User: The target is a phosphoribosyltransferase domain-containing protein from an Oscillospiraceae bacterium.

Target sequence: MITLINRVSLYDFFRTAASAIAPNRCPFCGRIIAAEKFYCESCPEFLPFITKPVSPPENVSRLYACCFYRQRARDAVLRLKYGNEFYSADAFALMISQKLKDVKADVIVPVPSSRKSVKSRGFTTAEVIGKRVGMRVGIPMIKALGANREKKEQKGLSAKKRIINAQNAFFVKEKSAVCGKRVILLDDVCTTGATLSAAAELLLKAGAADVAAAVFAKTVSCGEIDLTRKKYRLHG

Starting minibinder: MSRARRAFQRFVASYLRGEPLDDERREALRQKLRSFDEEDLNVLLDFLETMRGFNEESYRRYRRAIIELFREAQRERR

Predicted complex (target, then binder):
């Protein structure tokens, strides 16, 4: 606990020092903000926060998600994936950490990617966010999953073929890292849940005691669309 | 502003710009690392990795040097 608090303070000191060269910007609107802040004061009021429990994908015991994947939340994810806006990962990690405040887990496992951007940058969005979440909640991140070589996506792939592709996308690097462990599987976005479900299945087969998942953003399901439309109208 | 804060600002600037670690900068960094334990080192390395996409070559160079200098600084510690 004390060591965790000291690590967060030292990390924040370094990121504040970086602001002299790389100005801190709100990940949701892009305006320049004070070095110690994670987002501007106004953007949270316009974010599509998820306030009710969401149904987890198959093989996942619980899904923790901060926002619906649209509007400013979607834009912030895209900036992190395709831009050099490193402060966005700190904001996502802060928000995910708040969702995980009382969650008991032993290890965070980031969803791997074989995308070209990973090869050119040397990291994935999930790895960047996951390391920061682990720092904030005191849970180590271990890259226990590897990605198989990514094939080019073919036009018109059926939903069945997409599920099969996801099931073949990963392999377990180190069974001993997850055997008997309560795992938080971490990614930036959950869409159909196929990726999380496939990764969770492998971790369970490797002996994980439980696999929950945490993401910054989740796309809206058909049933959730009806519930979320009513909620957003009340905020308006 | 404290001298330590200004020294870290210069370190962060050098890292982001990809400046070489000459002997003077290596010695200054080694002195700072004397006060670090392994957890402090891990936080520094995590920060470098956070900014890795800003300058990948600088990340590889600085990561290697920091680990080497940390080991040297710890062997000299009493």
């Amino acid at each position: 606990m004390i060591t965790l608090i000291n690590r967060v303070s030292l990390y924040d000191f370094f990121r504040t020092a970086a602001s002299a060269i790389a100005p801190n910007r709100c990940p949701f609107c892009g305006r320049i903000i004070a070095a110690e802040k994670f987002y501007c004061e106004s953007c949270p009021e316009f974010l599509p926060f998820i306030t009710k429990p969401v149904s987890p994908p198959e093989n996942v015991s619980r899904l923790y998600a901060c926002c619906f994947y649209r509007q400013r939340a979607r834009d912030a994810v895209l900036r992190l994936k395709y831009g050099n806006e490193f402060y966005s990962a700190d904001a996502f990690a802060l928000m995910i950490s708040q969702k995980l405040k009382d969650v008991k887990a032993d290890v965070i496992v980031p969803v791997p990617s074989s995308r070209k951007s990973v090869k050119s940058r040397g990291f994935t969005t999930a790895e960047v966010i996951g390391k920061r979440v682990g720092m904030r909640v005191g849970i180590p991140m271990i890259k226990a999953l590897g990605a198989n070589r990514e094939k080019k996506e073919q036009k018109g792939l059926s939903a069945k073929k997409r599920i099969i592709n996801a099931q073949n996308a990963f392999f377990v690097k180190e069974k001993s890292a997850v055997c008997g462990k309560r795992v938080i599987l971490l990614d930036d976005v959950c869409t159909t849940g196929a990726t999380l479900s496939a990764a969770a299945e492998l971790l369970l087969k490797a002996g994980a005691a439980d696999v929950a998942a945490a993401v910054f953003a989740k796309t809206v399901s058909c049933g959730e669309i009806d519930l979320t439309r009513k909620k957003y109208r009340l905020h308006g | 502003m404290s001298r330590a804060r200004r020294a870290f600002q210069r370190f962060v600037a050098s890292y982001l710009r990809g400046e070489p670690l000459d002997d003077e900068r290596r010695e200054a960094l080694r002195q700072k690392l004397r006060s670090f334990d392994e957890e402090d080192l891990n936080v520094l390395l995590d920060f470098l990795e956070t900014m890795r996409g800003f300058n990948e070559e600088s990340y590889r160079r600085y990561r290697r040097a920091i680990i080497e200098l940390f080991r040297e600084a710890q062997r000299e510690r009493r």

All structures and binding effects here are computed predictions, not measurements.

The first step is F47->G. Binder F47, in helix 3, packs against target Y11, F14 and A18. What is predicted for complex formation?

Model: It is predicted to be disfavoured, so the starting design stays the parent. No reliable binding mode emerges, probably because glycine leaves this hydrophobic patch uncovered.

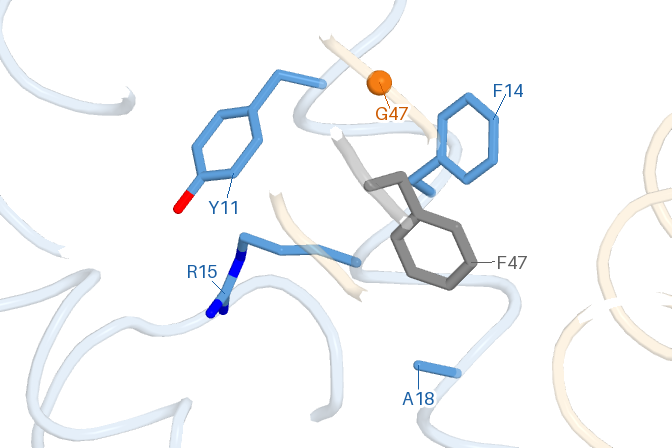
F47->G near target Y11, F14, R15 and A18, with the old side chain gray, the new orange and the target blue. Here and below, any dashes link polar atoms that lie close in one sampled model; some don't hold up in repeat predictions, and the text doesn't count them.

User: Binder V43 sits against target R7, L10, Y11 and F14, while T50 hydrogen-bonds to target Y11 and R132. How would you classify V43->Y with T50->M?

Model: Strongly affinity-reducing, by prediction, with no dependable placement. Tyrosine may crowd the site and methionine cannot replace the hydroxyl, but their effects are inseparable here.

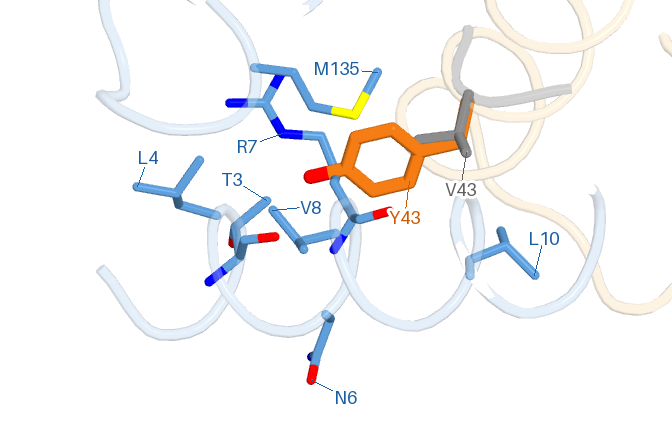
V43->Y, overlaid on the parent's pose, near target R7, L10 and M135.

User: Does F47->Y, at the same Y11, F14 and A18 patch, make the binder stickier?

Model: No, it is predicted to be less sticky, and its position becomes uncertain. This parent may accommodate the added hydroxyl poorly.

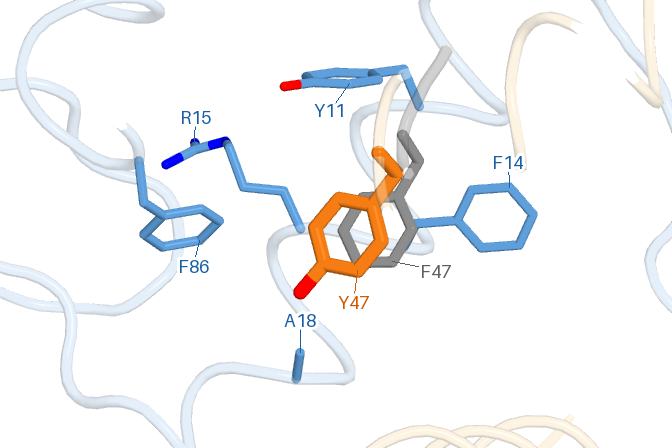
F47->Y near target Y11, F14, R15 and A18.

User: What about complex formation with F47->M plus E49->D? Binder E49 forms a salt bridge with target K131.

Model: It is predicted to be strongly disfavoured, with no convincing docking. Methionine gives up the aromatic ring and aspartate shortens the acid's reach; either could be responsible.

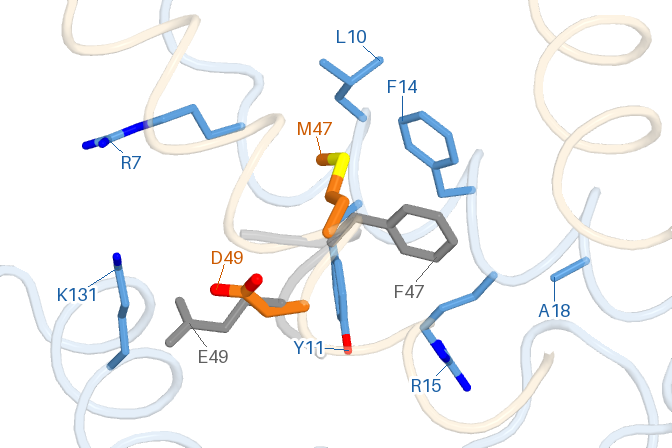
F47->M and E49->D near target Y11, F14, A18 and K131.

User: Binder D40, in helix 3, rests on target L10. How does D40->N classify?

Model: As affinity-enhancing in the prediction, making it the new parent. N40 still rests on L10, so contacts do not explain the gain. A neutral amide may suit a hydrophobic neighbour better than a charge does.

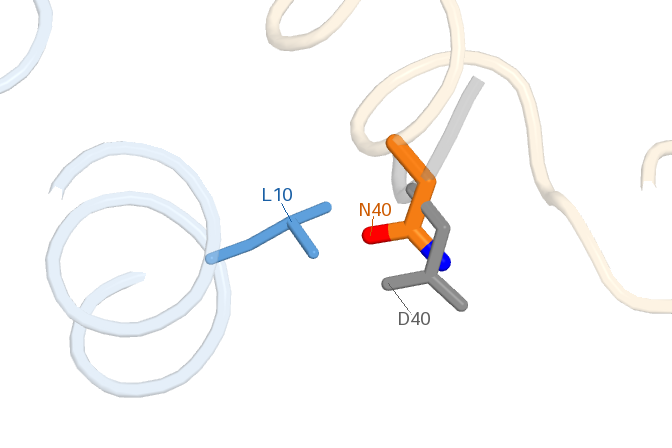
D40->N beside target L10.

User: Binder T50 hydrogen-bonds to target Y11 and R132 and touches F86, while G53 grazes target N84 and F86. Is T50->V with G53->W stickier?

Model: No, the pair is predicted to be less sticky. V50 meets target F86 and R132 without hydrogen bonds, and W53 spreads over L80, N84, E85, F86 and F123. The lost hydroxyl or the added bulk could be at fault.

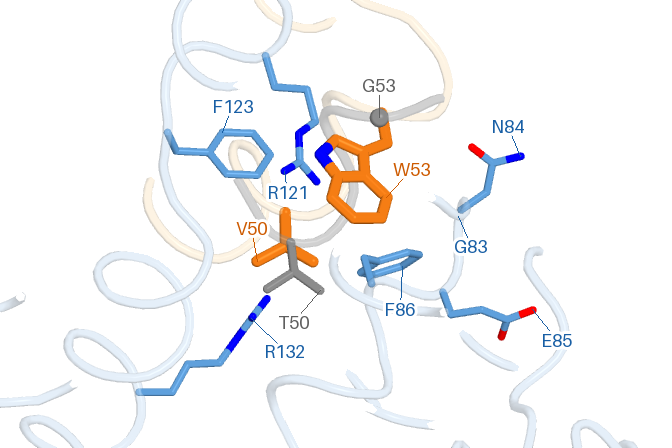
T50->V and G53->W near target N84, F86, F123 and R132.

User: Binder D37, in a loop, has no lasting target contact. What does D37->N do to complex formation?

Model: It is predicted to leave it essentially unaffected, so the parent stays. N37 just brushes target L4, and binder T50 loses its hydrogen bond to target R132 at no evident cost.

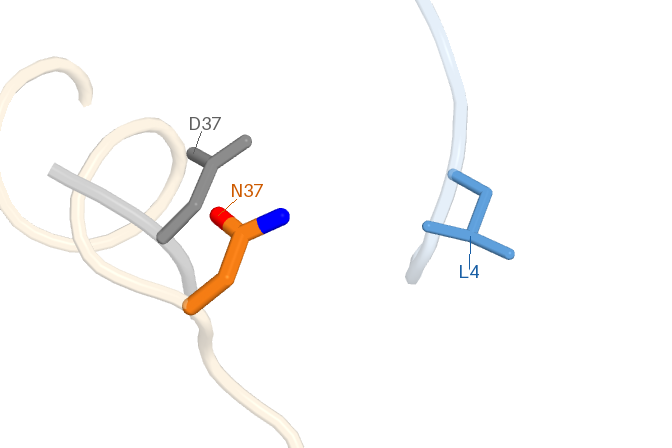
D37->N near target L4.

User: Binder D46, in helix 3, has a salt bridge with target K131 and a backbone hydrogen bond to R132. What class is D46->I?

Model: It is predicted to be strongly affinity-enhancing and becomes the parent. I46 keeps the backbone bond and packs against target Y11, K131, R132 and M135. Binder F8, V43 and E49 also gain contact with target F13, M135 and F86, respectively. Lysine and arginine have long hydrocarbon stems, and covering these along with Y11 and M135 probably outweighs the salt bridge.

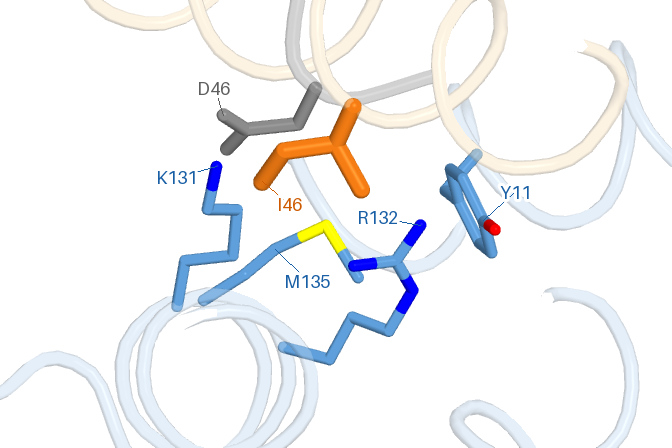
D46->I among target Y11, K131, R132 and M135.

User: Binder N40 touches target L10, while E49 now lies against target F86 and K131 and forms salt bridges with K131 and R132. Does N40->W with E49->V make it stickier?

Model: No, it is predicted to be far less sticky. W40 reaches target I5 and L10, V49 meets F86 and R121, and the binder shifts. Despite new contacts elsewhere, I46 loses target Y11, M135 and its backbone bond to R132. Added bulk or lost salt bridges could drive the shift.

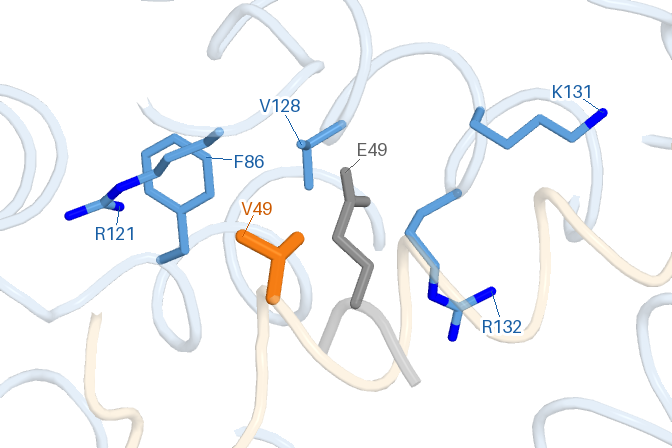
E49->V near target F86, R121, K131 and R132.

User: On this parent too, D37 has no consistent target contact. How does D37->N affect complex formation now?

Model: No real change is predicted, and it is not kept. N37 stays clear of the target, although neighbouring binder F36 picks up target I2.

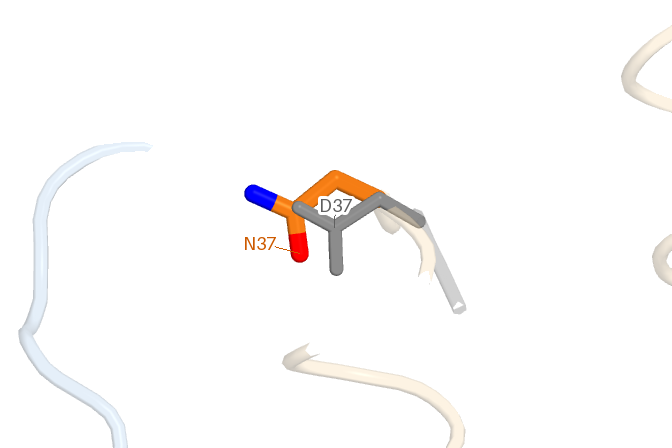
D37->N, with no target residue close enough to draw.

User: Binder F54, in helix 3, leans on target A22. How would you classify F54->Y?

Model: Neutral, by prediction, so F54 stays. Tyrosine keeps the A22 contact, suggesting that the ring does the same job with or without a hydroxyl.

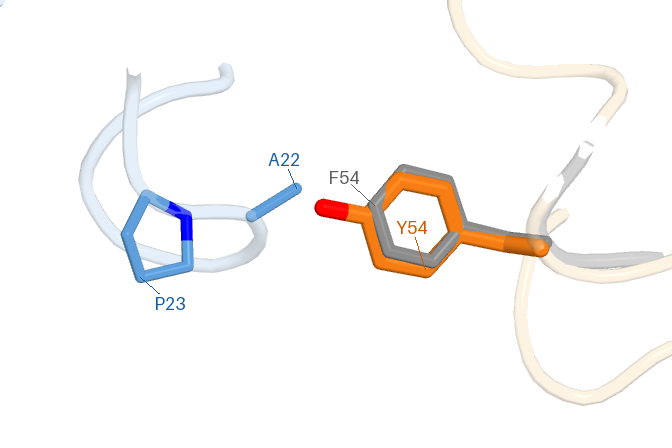
F54->Y beside target A22 and P23.

User: Binder F8, in helix 1, covers target F13, F14 and A17. Is F8->I stickier?

Model: No, it is predicted to be about equally sticky and is not adopted. I8 retains F13 and F14. Binder R5 and Q9 lose target A17, while V12 gains F14 and A17, and L16 gains A18. These changes may offset each other.

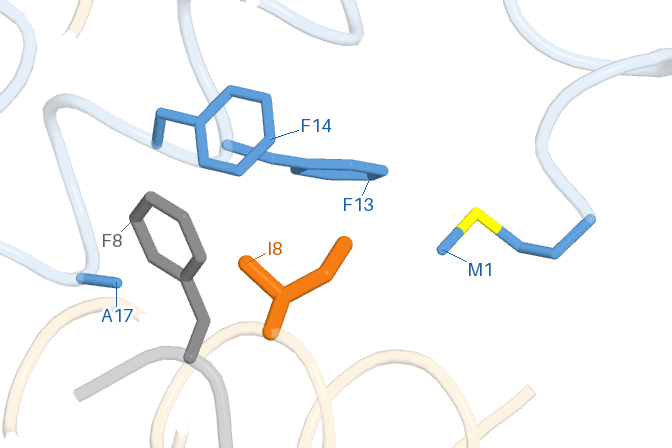
F8->I near target F13, F14 and A17.

User: Binder R5, also in helix 1, lies against target F13 and A17 and hydrogen-bonds to the T16 backbone. What does R5->M mean for complex formation?

Model: It is predicted to be disfavoured. M5 touches target F13, T16 and A17, and binder L16 gains target I21, but the hydrogen bond disappears. Arginine's polar tip probably supplies something that packing cannot replace.

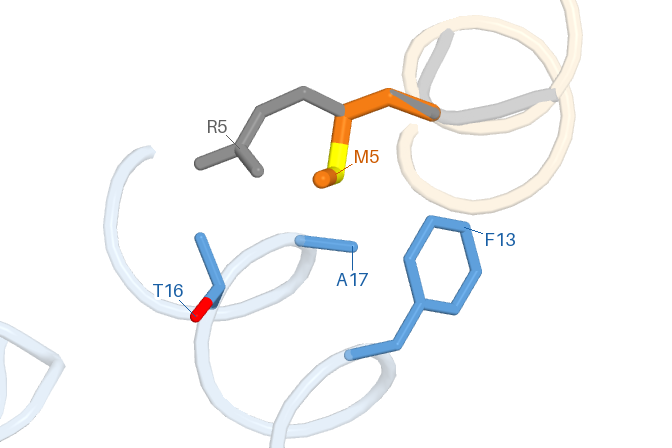
R5->M near target F13, T16 and A17.

User: Binder Y15, in helix 1, makes no sustained target contact, and F47 still covers target Y11, F14 and A18. How does Y15->L with F47->Y classify?

Model: As affinity-enhancing in the prediction, and both mutations enter the parent. L15 stays off the target, while Y47 keeps the patch and adds target R15. Binder A13 gains target I21, though F8 loses F13 and A17, and V43 loses M135.

F47->Y alone was unfavourable in the starting design. The smaller L15 might make room for it, or N40 and I46 might change its setting. Neither mutation can be credited separately.

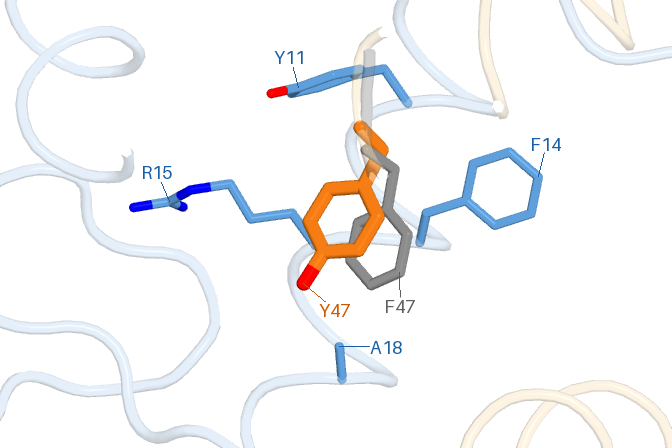
F47->Y near target Y11, F14, R15 and A18.

User: Binder E49 still touches target F86 and pairs with K131 and R132. Does E49->F make the binder stickier?

Model: No, it is predicted to be much less sticky, with no trustworthy binding mode. This mutation isolates position 49, and suggests that a bulky, uncharged ring cannot stand in for an acid reaching those positive charges.

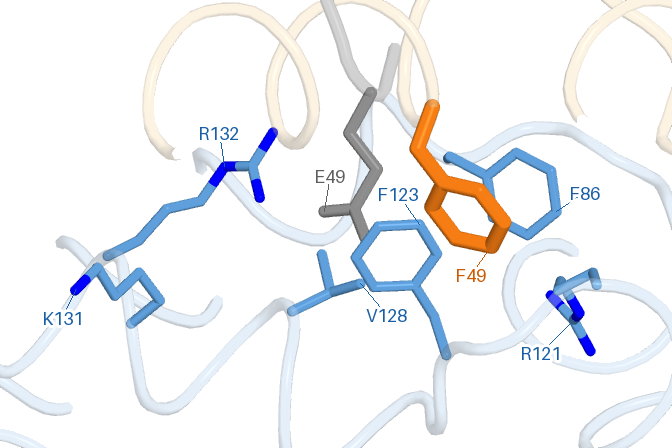
E49->F near target F86, K131 and R132.

User: Binder S35, in helix 2, touches target M1. What is expected for complex formation with S35->G?

Model: It is predicted to be about unchanged, so S35 remains. Glycine gives up the M1 contact, which apparently contributes little.

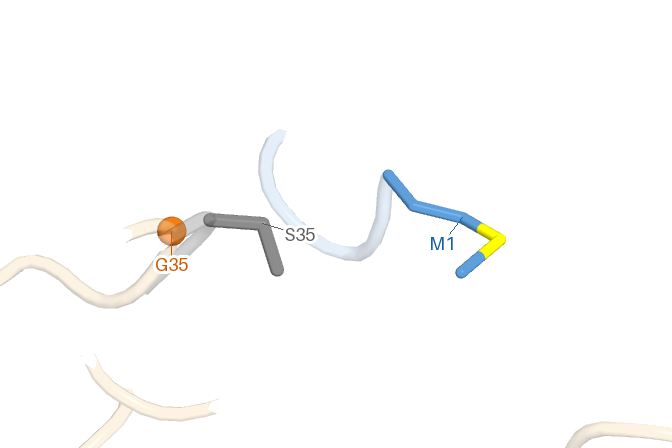
S35->G near target M1.

User: Binder Q31, also in helix 2, has no regular contact with the target. What class is Q31->R?

Model: Predicted neutral, and the parent stands. R31 does not engage the target either, so its charge probably finds no partner there.

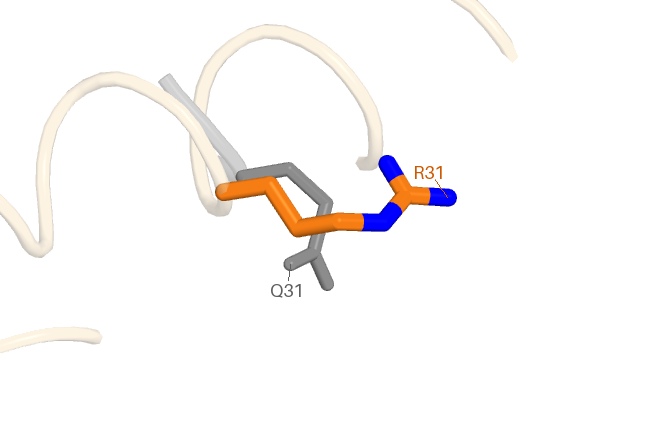
Q31->R, with no target residue near enough to show.

User: Loop residue D37 still lacks a stable target contact. Does D37->N make this parent stickier?

Model: No, it is predicted to be about as sticky, and D37 stays. N37 only skims target T3, consistent with a peripheral position.

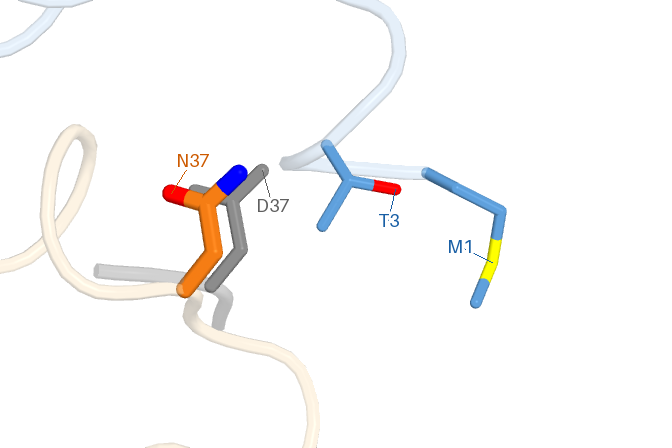
D37->N near target M1 and T3.

User: Which design is best overall?

Model: The one carrying Y15->L, D40->N, D46->I and F47->Y. It has a confidently modelled interface and is predicted to bind far better than the starting design.

Its sequence: MSRARRAFQRFVASLLRGEPLDDERREALRQKLRSFDEENLNVLLIYLETMRGFNEESYRRYRRAIIELFREAQRERR

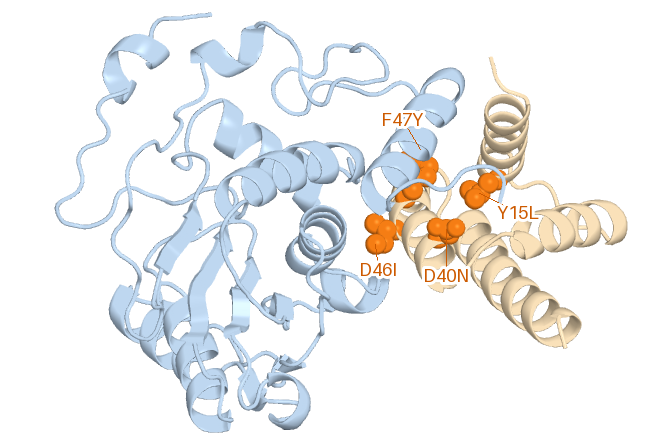
The final complex, with the target pale blue, the binder pale orange and the side chains that differ from the start as orange spheres.

User: What does this target want from a binder?

Model: The predictions favour an interface built around binder helix 3. They prefer isoleucine to aspartate at 46, against target Y11, M135, K131 and R132, and glutamate at 49 to pair with the latter two. Position 47 suits an aromatic ring over target Y11, F14 and A18, with tyrosine favoured only alongside L15, N40 and I46. At 40, neutral asparagine is preferred to aspartate beside target L10. Compact V43 and hydrogen-bonding T50 are sensible to retain, though neither was changed alone.

Helix 1 adds hydrophobic contacts through F8, V12 and A13, with arginine favoured over methionine at 5. Positions 8, 31, 35, 37 and 54 tolerate the substitutions tried.

The predictions argue against stripping the side chain from 47, replacing the acid at 49 with a hydrophobic group, or assuming that more bulk helps: variants with large rings at 40, 43, 49 or 53 all fare worse, although only the one at 49 was tried alone.